# Substitutions in a Nanobody Against a DUF4252 Protein

Target, a DUF4252 domain-containing protein from Candidatus Marinimicrobia: MKNKRLINLSILLLVLLFSNATQANEFAFFNNVQKVFRTQGLHVSYDHMKFVQEGEKRHFMLTLESRRTDIDRVMLVGFYASGIAIQRTNENVDGVNISLTISRKDDERILISAKTKDILSLLNKKISTNQFVSSKVSWY

Starting nanobody, the first parent sequence, with residues numbered straight along each chain: DVQLQESGGGLVQAGGSLRLSCAASGSLSGFLTVGWWRQAPGKEREFVARILAGGLTYLADSVKGRFTISIDSAENTLALQMNRLKPEDTAVYYCFAALVDEYWGQGTQVTVSS

A model of the two together, with the target as the first chain:
Amino acid sequence: MKNKRLINLSILLLVLLFSNATQANEFAFFNNVQKVFRTQGLHVSYDHMKFVQEGEKRHFMLTLESRRTDIDRVMLVGFYASGIAIQRTNENVDGVNISLTISRKDDERILISAKTKDILSLLNKKISTNQFVSSKVSWY
Amino acid sequence: DVQLQESGGGLVQAGGSLRLSCAASGSLSGFLTVGWWRQAPGKEREFVARILAGGLTYLADSVKGRFTISIDSAENTLALQMNRLKPEDTAVYYCFAALVDEYWGQGTQVTVSS
Repeated sequence: MKNKRLINLSILLLVLLFSNATQANEFAFFNNVQKVFRTQGLHVSYDHMKFVQEGEKRHFMLTLESRRTDIDRVMLVGFYASGIAIQRTNENVDGVNISLTISRKDDERILISAKTKDILSLLNKKISTNQFVSSKVSWY
Repeated sequence: DVQLQESGGGLVQAGGSLRLSCAASGSLSGFLTVGWWRQAPGKEREFVARILAGGLTYLADSVKGRFTISIDSAENTLALQMNRLKPEDTAVYYCFAALVDEYWGQGTQVTVSS
């Protein structure tokens, strides 16, 4: 005769362990993003980073601020940081979305996306930065 | 681990020119940013110039039109051409390279006499 209390407690312990592991893995990912931002003299808070699941695809979302004259740098830092975090963690990420709020302009927001495979090709020097920006980045 | 070594510093009269060079023990193309910072006596270290991956260049307002930053990929060196130097440009100049980690050179002294 099975002990239903012991089985239920074991299930609860497994749920707690999975939750802690999931949260720790996300912190490792976000910490890697922050490390790259820091070396570039930029900062992104954990509140501005999240994963979004859309059907079978999982995206990493960054919310950033930029001056208009600095958009290209902030975008490249965002994609490089995301790519480094993907390489260093076990997170399944199909693409990266960046929401840029433009400083000194109310209501202006730029959405930028790229597929993980193209970001990794950039990091591995299989495509040039100009090819990445011109042909692999989507602007909305 | 990457080591950066600056050269080309020295004493120059105001209005003169100087070219700084930075040799790297690893490929400079592996970094997101390479550049130059400077520190004058009694002041905080300040940004001078940087190159992002893809060749985008950025210069501090105080040096725009006077300084040029470049990479020689064949020699794996970063250069800073400094023209129309002013006494205010007197500082220790540091080579900088970063992606996940930051790497700094030991610095080279630039002194501009009036």

Every structure and every binding effect described here was computed, not measured.

## L52->G with F96->Y

Two substitutions arrive together. L52, in CDR2, packs on the target's R73. F96, in CDR3, only brushes the target's T39. Does the pair help, hurt or change little?

Prediction: computed binding goes down, so the parent sequence stays. G52 now merely grazes target Q40, and Y96 touches T39 as lightly as F96 did. Nearby, the binder's L32 loses its packing on target Q40 and V77. Glycine has no side chain to pack with, which may explain part of the drop, but the two changes cannot be separated.

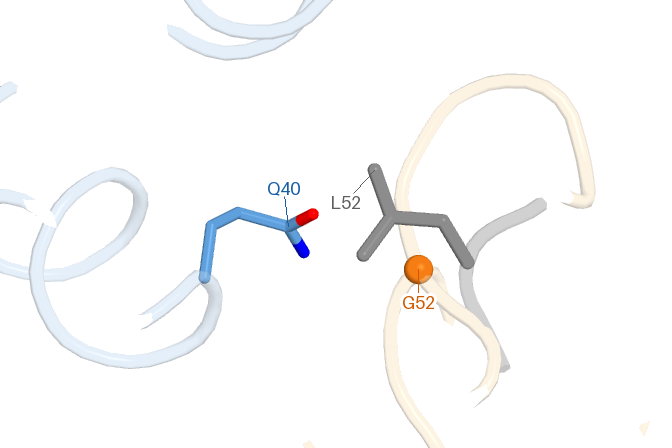
L52->G near target Q40, with the old side chain in gray, the new one in orange and the target's residue in blue. Each close-up shows one of several predicted models, with close polar atoms joined by dashes; only those that persist from model to model count as bonds in the text.

## T33->V

T33 sits in CDR1 and hydrogen-bonds to the target's Q40. Valine is close to threonine in size but has no hydroxyl. Is similar shape enough?

Prediction: this step is expected to hurt badly, and T33 stays. With V33, the model no longer settles on a trustworthy placement of the binder, so there are no new contacts to read. A likely reason is that valine cannot replace the hydrogen bond to Q40.

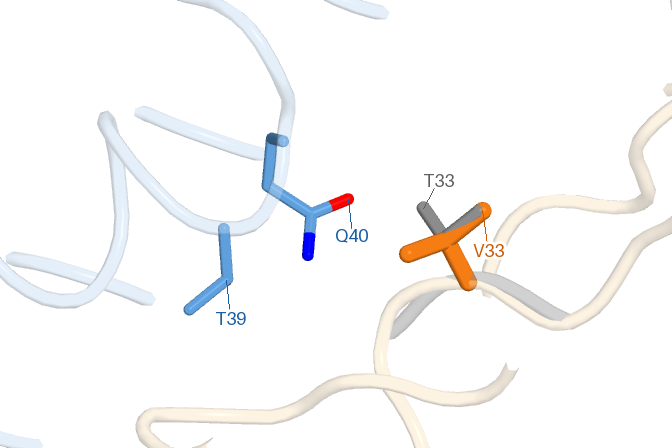
T33->V laid onto the earlier design's pose, with target T39 and Q40.

## A53->K

A53, in CDR2, lies lightly against the target's L76, Y80 and T129. Lysine is long and positively charged. Can this spot take it?

Prediction: the variant is expected to be a much weaker binder than the parent sequence, which is kept. No reliable arrangement emerges for K53. The inference is one of size and charge: a small residue near partly greasy neighbors gives way to a bulky, charged one.

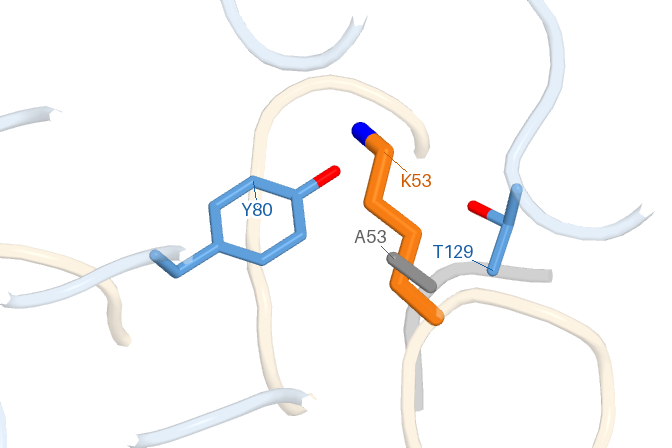
A53->K with target Y80 and T129.

## G30->F with V100->I

G30, in CDR1, just touches the target's K125. V100, in CDR3, packs on target K35, I84 and R88. Both substitutions add bulk. What does that buy?

Prediction: computed binding stays about level, and neither change is carried forward. F30 lightly touches target L123 as well as K125, while I100 packs on the same three residues as V100. Elsewhere, A98 loses its backbone hydrogen bond to target Q40. Perhaps isoleucine is simply close enough to valine to do the same job, though the pairing hides each separate effect.

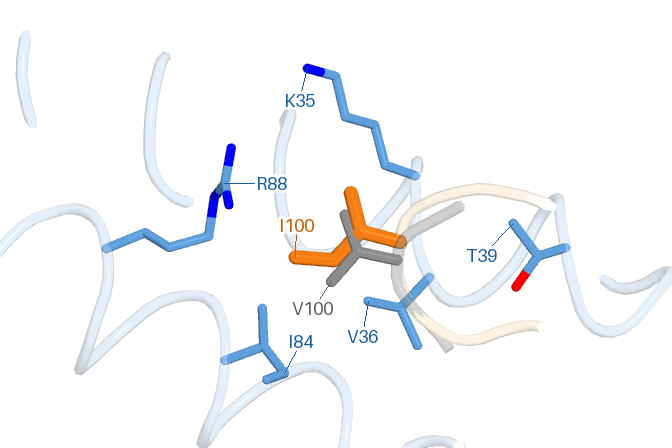
V100->I with target K35, V36, T39, I84 and R88.

## L32->F

L32, in CDR1, packs on the target's Q40, V77 and Y80. Phenylalanine is also greasy, but larger and aromatic. Does more surface mean more grip?

Prediction: the phenylalanine variant comes out far behind, so L32 remains. The model finds no dependable pose for it. Since the greasy character is kept, the larger ring may be what this site cannot accommodate.

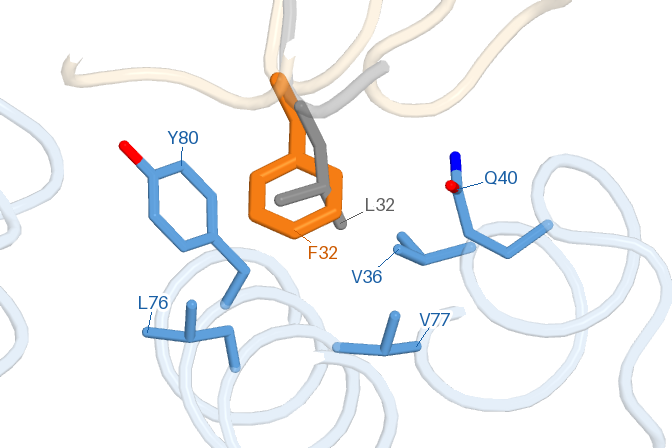
L32->F with target V36, Q40, L76, V77 and Y80.

## L32->E

The same leucine is tested again, still against target Q40, V77 and Y80. Glutamate is nearer to leucine in size but carries a negative charge. Does size alone satisfy the site?

Prediction: computed binding goes down sharply, and the parent sequence is unchanged. Again the binder cannot be placed with confidence. A charge is probably a poor exchange for a greasy side chain beside V77 and Y80.

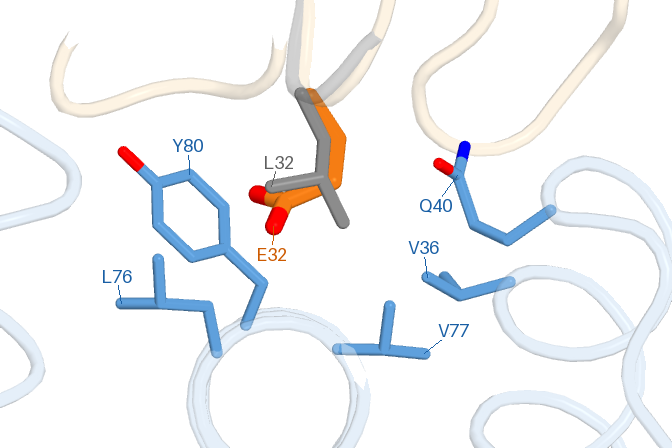
L32->E laid onto the earlier design's pose, with target V36, Q40, L76, V77 and Y80.

## G30->N with A98->G

G30 has only its light touch on the target's K125. A98, in CDR3, makes a backbone hydrogen bond to target Q40. One substitution adds a polar side chain and the other removes a small one. Where does the pair land?

Prediction: the double variant is expected to be a stronger binder, and both changes join the parent sequence. N30 now hydrogen-bonds to K125, and G98 keeps the backbone bond to Q40. The new polar contact is a plausible source of the gain, but no variant isolates it from A98->G.

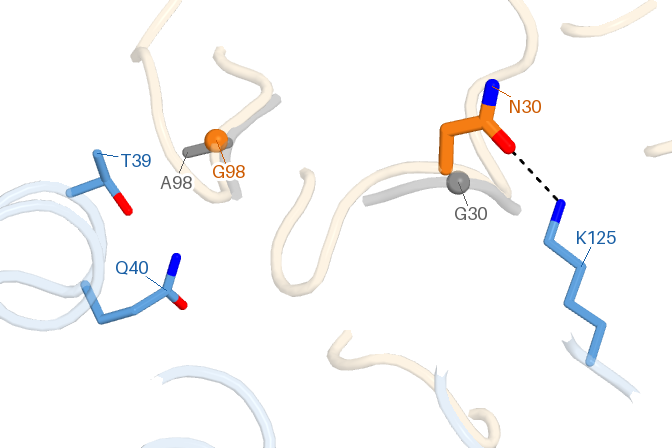
G30->N and A98->G with target T39, Q40 and K125.

## L99->Y

L99, in CDR3, packs on the target's I84, and its backbone hydrogen-bonds to T39. Tyrosine brings a larger ring and a hydroxyl. Is there room for it?

Prediction: this step is expected to hurt a great deal, so L99 stays. The model offers no pose worth trusting. Tyrosine's extra bulk is the likeliest problem, though with no reliable contacts this remains a guess.

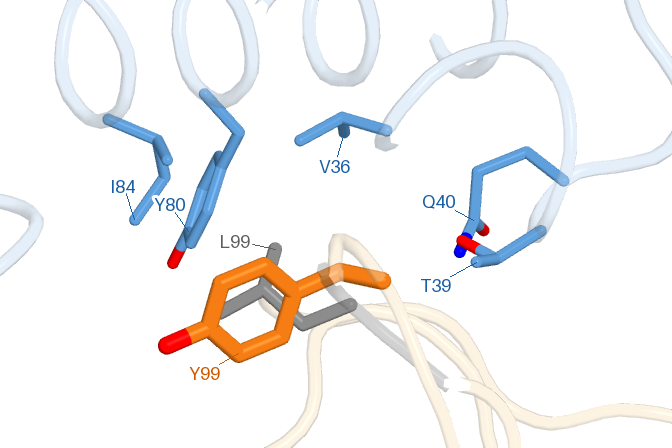
L99->Y laid onto the earlier design's pose, with target V36, T39, Q40, Y80 and I84.

## G55->E

G55, in CDR2, has no lasting contact with the target. Glutamate gives it a long, negatively charged side chain. Is there anything within reach?

Prediction: E55 comes out ahead and is carried forward. Its side chain hydrogen-bonds to the backbone of target T129 and N130 and to the side chain of N130, and it also packs on T129. The gain probably reflects a polar side chain finding polar partners where there was none before.

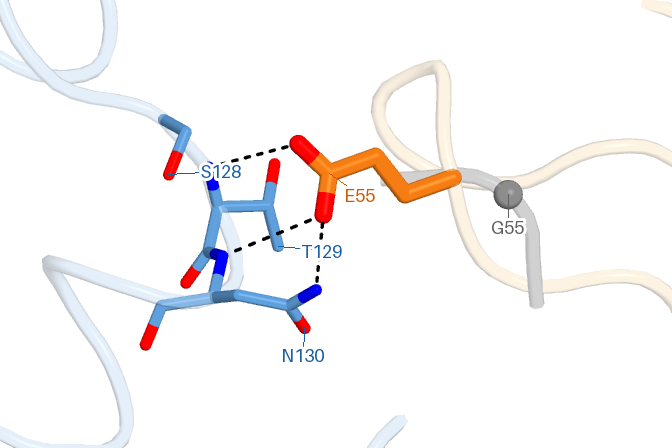
G55->E with target S128, T129 and N130.

## Y58->W

Y58, in CDR2, lightly touches the target's D72 and R73. Tryptophan is a bigger aromatic without tyrosine's hydroxyl. Better cover, or a worse fit?

Prediction: computed binding goes down, and Y58 is retained. W58 keeps no steady contact with the target. The larger ring may sit less comfortably here, but the contacts lost were so light that they explain little.

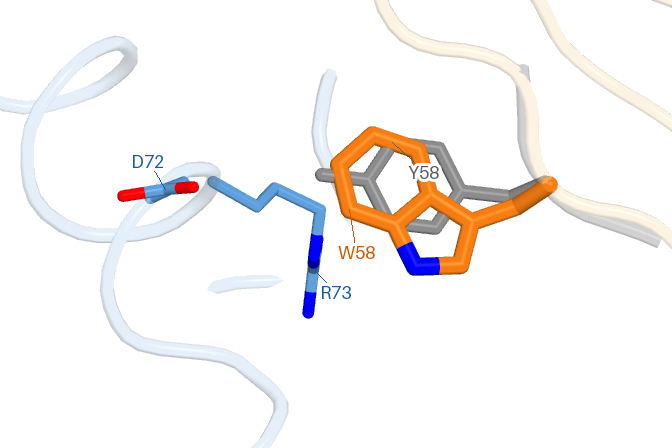
Y58->W with target D72 and R73.

## F96->K

F96 still only skims the target's T39. Lysine replaces its aromatic ring with a flexible, charged chain. Can a residue with so little contact matter?

Prediction: the lysine variant is expected to be a far weaker binder, and the parent sequence holds. The binder's placement becomes unreliable. The slight contact with T39 cannot account for so large a fall; perhaps the aromatic ring helps support the binder's own loop.

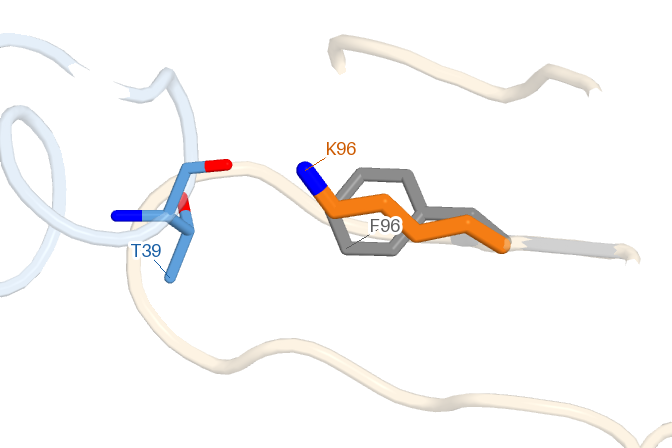
F96->K laid onto the earlier design's pose, with target T39.

## L52->V

L52 now packs on the target's R73 and L76. Valine is also greasy, but shorter. Does trimming the side chain cost grip?

Prediction: computed binding goes up, and V52 enters the parent sequence. V52 keeps its packing on R73 but gives up L76. Around it, R50 gains packing on R73, L56 on D72 and E55 on N130, while E55 loses its bond to the T129 backbone. A slimmer side chain may let its neighbors settle closer.

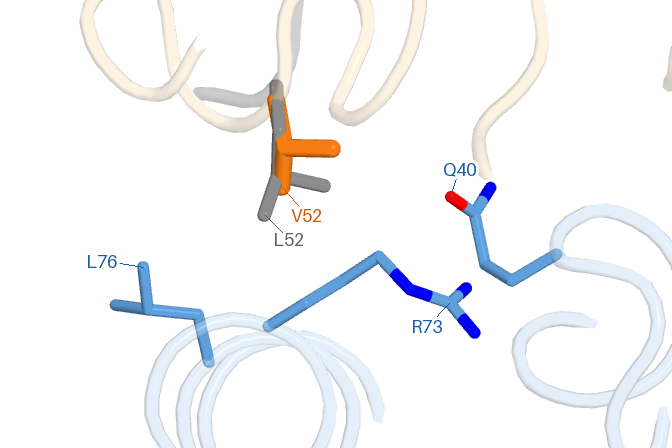
L52->V with target Q40, R73 and L76.

## D101->E

D101, in CDR3, barely reaches the target's T39. Glutamate keeps the negative charge and is slightly longer. Does the extra length count?

Prediction: the two come out about even, so D101 stays. E101 touches T39 just as faintly. With the charge preserved and so little contact at stake, a small effect is unsurprising.

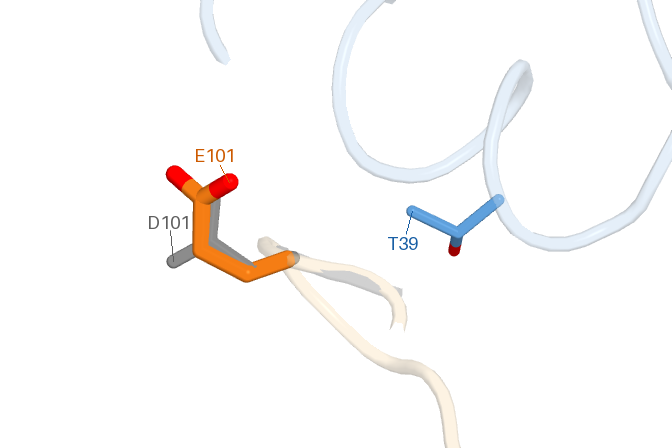
D101->E with target T39.

## L32->F on the newer parent

The parent sequence now carries N30, V52, E55 and G98. L32 still packs on target Q40, V77 and Y80. Do the altered surroundings make phenylalanine acceptable?

Prediction: the substitution again falls far behind, and L32 is kept. As before, no confident placement appears. The repeat suggests that the demand for leucine's size and shape does not depend on those other changes.

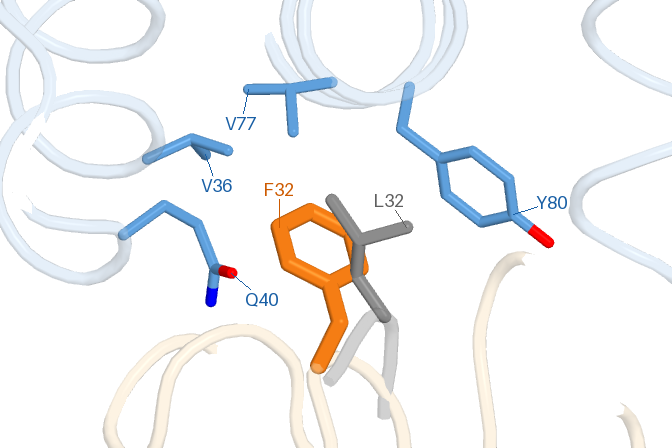
L32->F in the newer parent, with target V36, Q40, V77 and Y80.

## E55->S with Y58->K

E55 packs on the target's T129 and N130 and hydrogen-bonds to N130 through both its side chain and backbone. Y58 packs on target R73 and hydrogen-bonds to its backbone. What happens when both are replaced?

Prediction: computed binding hardly moves, and the parent sequence stands. Yet S55 only grazes T129 and N130, and K58 has no steady contact. L56 gains packing on R73 while R50 loses its own. The contacts lost do not explain so even a result; the two substitutions may offset each other.

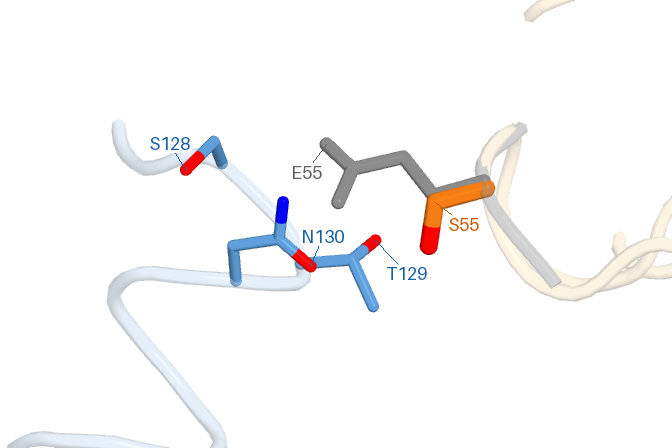
E55->S with target S128, T129 and N130.

## R50->T

R50, in CDR2, packs on the target's R73 although both are positively charged. Threonine removes that like-charge clash, and the long side chain with it. Which matters more?

Prediction: the threonine variant is expected to be a weaker binder, so R50 remains. T50 makes no steady contact, and E55 loses its hydrogen bond to the N130 backbone. The arginine's packing may be worth more than the relief from repulsion.

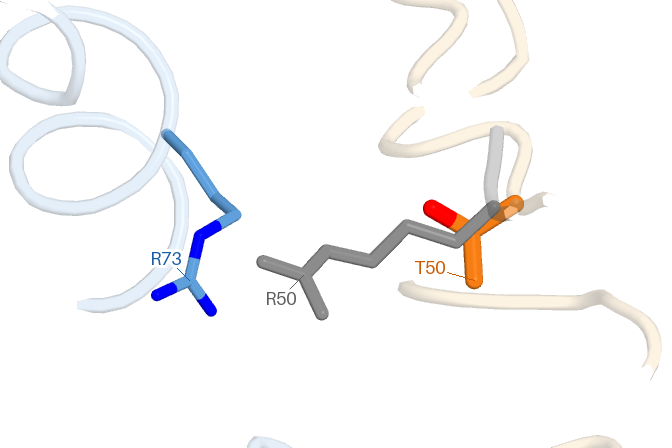
R50->T with target R73.

## L99->T

L99 packs on the target's V36 and I84, and its backbone hydrogen-bonds to T39. Threonine is smaller and more polar. Is the backbone bond enough by itself?

Prediction: computed binding goes down, and L99 is kept. T99 retains the backbone bond to T39 but loses the packing on V36 and I84. That loss of greasy contact is the probable cause.

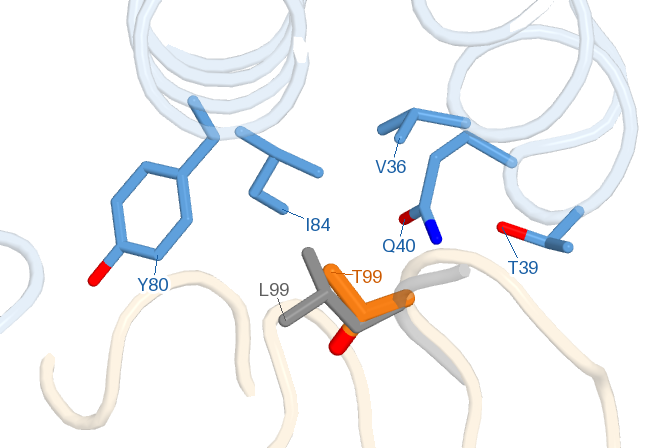
L99->T with target V36, T39, Q40, Y80 and I84.

## The final design

The best design carries G30->N, L52->V, G55->E and A98->G, and is predicted to bind far better than the starting nanobody.

Final sequence: DVQLQESGGGLVQAGGSLRLSCAASGSLSNFLTVGWWRQAPGKEREFVARIVAGELTYLADSVKGRFTISIDSAENTLALQMNRLKPEDTAVYYCFAGLVDEYWGQGTQVTVSS

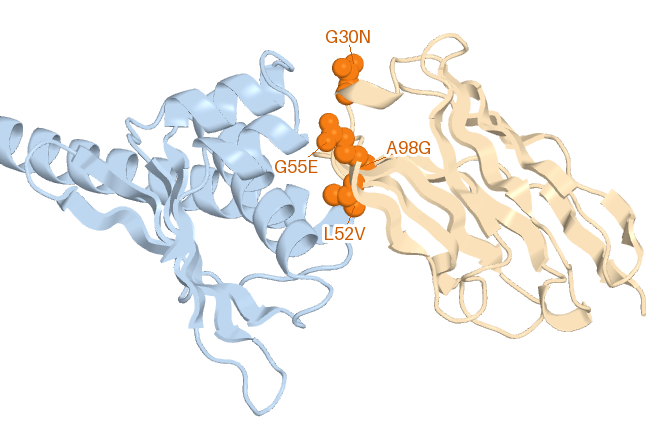
The whole final complex, with the target in pale blue, the binder in pale orange and the changed side chains as orange spheres.

## What this target wants from a binder

The predictions favor a greasy core set by the binder's L32 and L99. Position 32 faces target Q40, V77 and Y80, and there leucine outperforms both a larger ring and a charge. Position 99 faces V36 and I84, where leucine beats both bulkier tyrosine and more polar threonine. V100 packs beside them on K35, I84 and R88; isoleucine looks tolerable there, though it was tried only alongside another change.

Around that core, polar contacts matter. T33 should keep its hydroxyl for Q40. At position 30, asparagine can reach K125, but its benefit is not separated from that of glycine at 98. Glutamate at 55 helps when added alone to reach T129 and N130, yet its later replacement, paired with a change at 58, cost almost nothing.

Near R73, the predictions favor compact valine at 52 and the long arginine at 50. Tyrosine at 58 is preferable to tryptophan, while lysine there remains unresolved. What to avoid is bulk or charge in the core, lysine at 53, and lysine at 96, where an aromatic residue seems important despite hardly touching the target.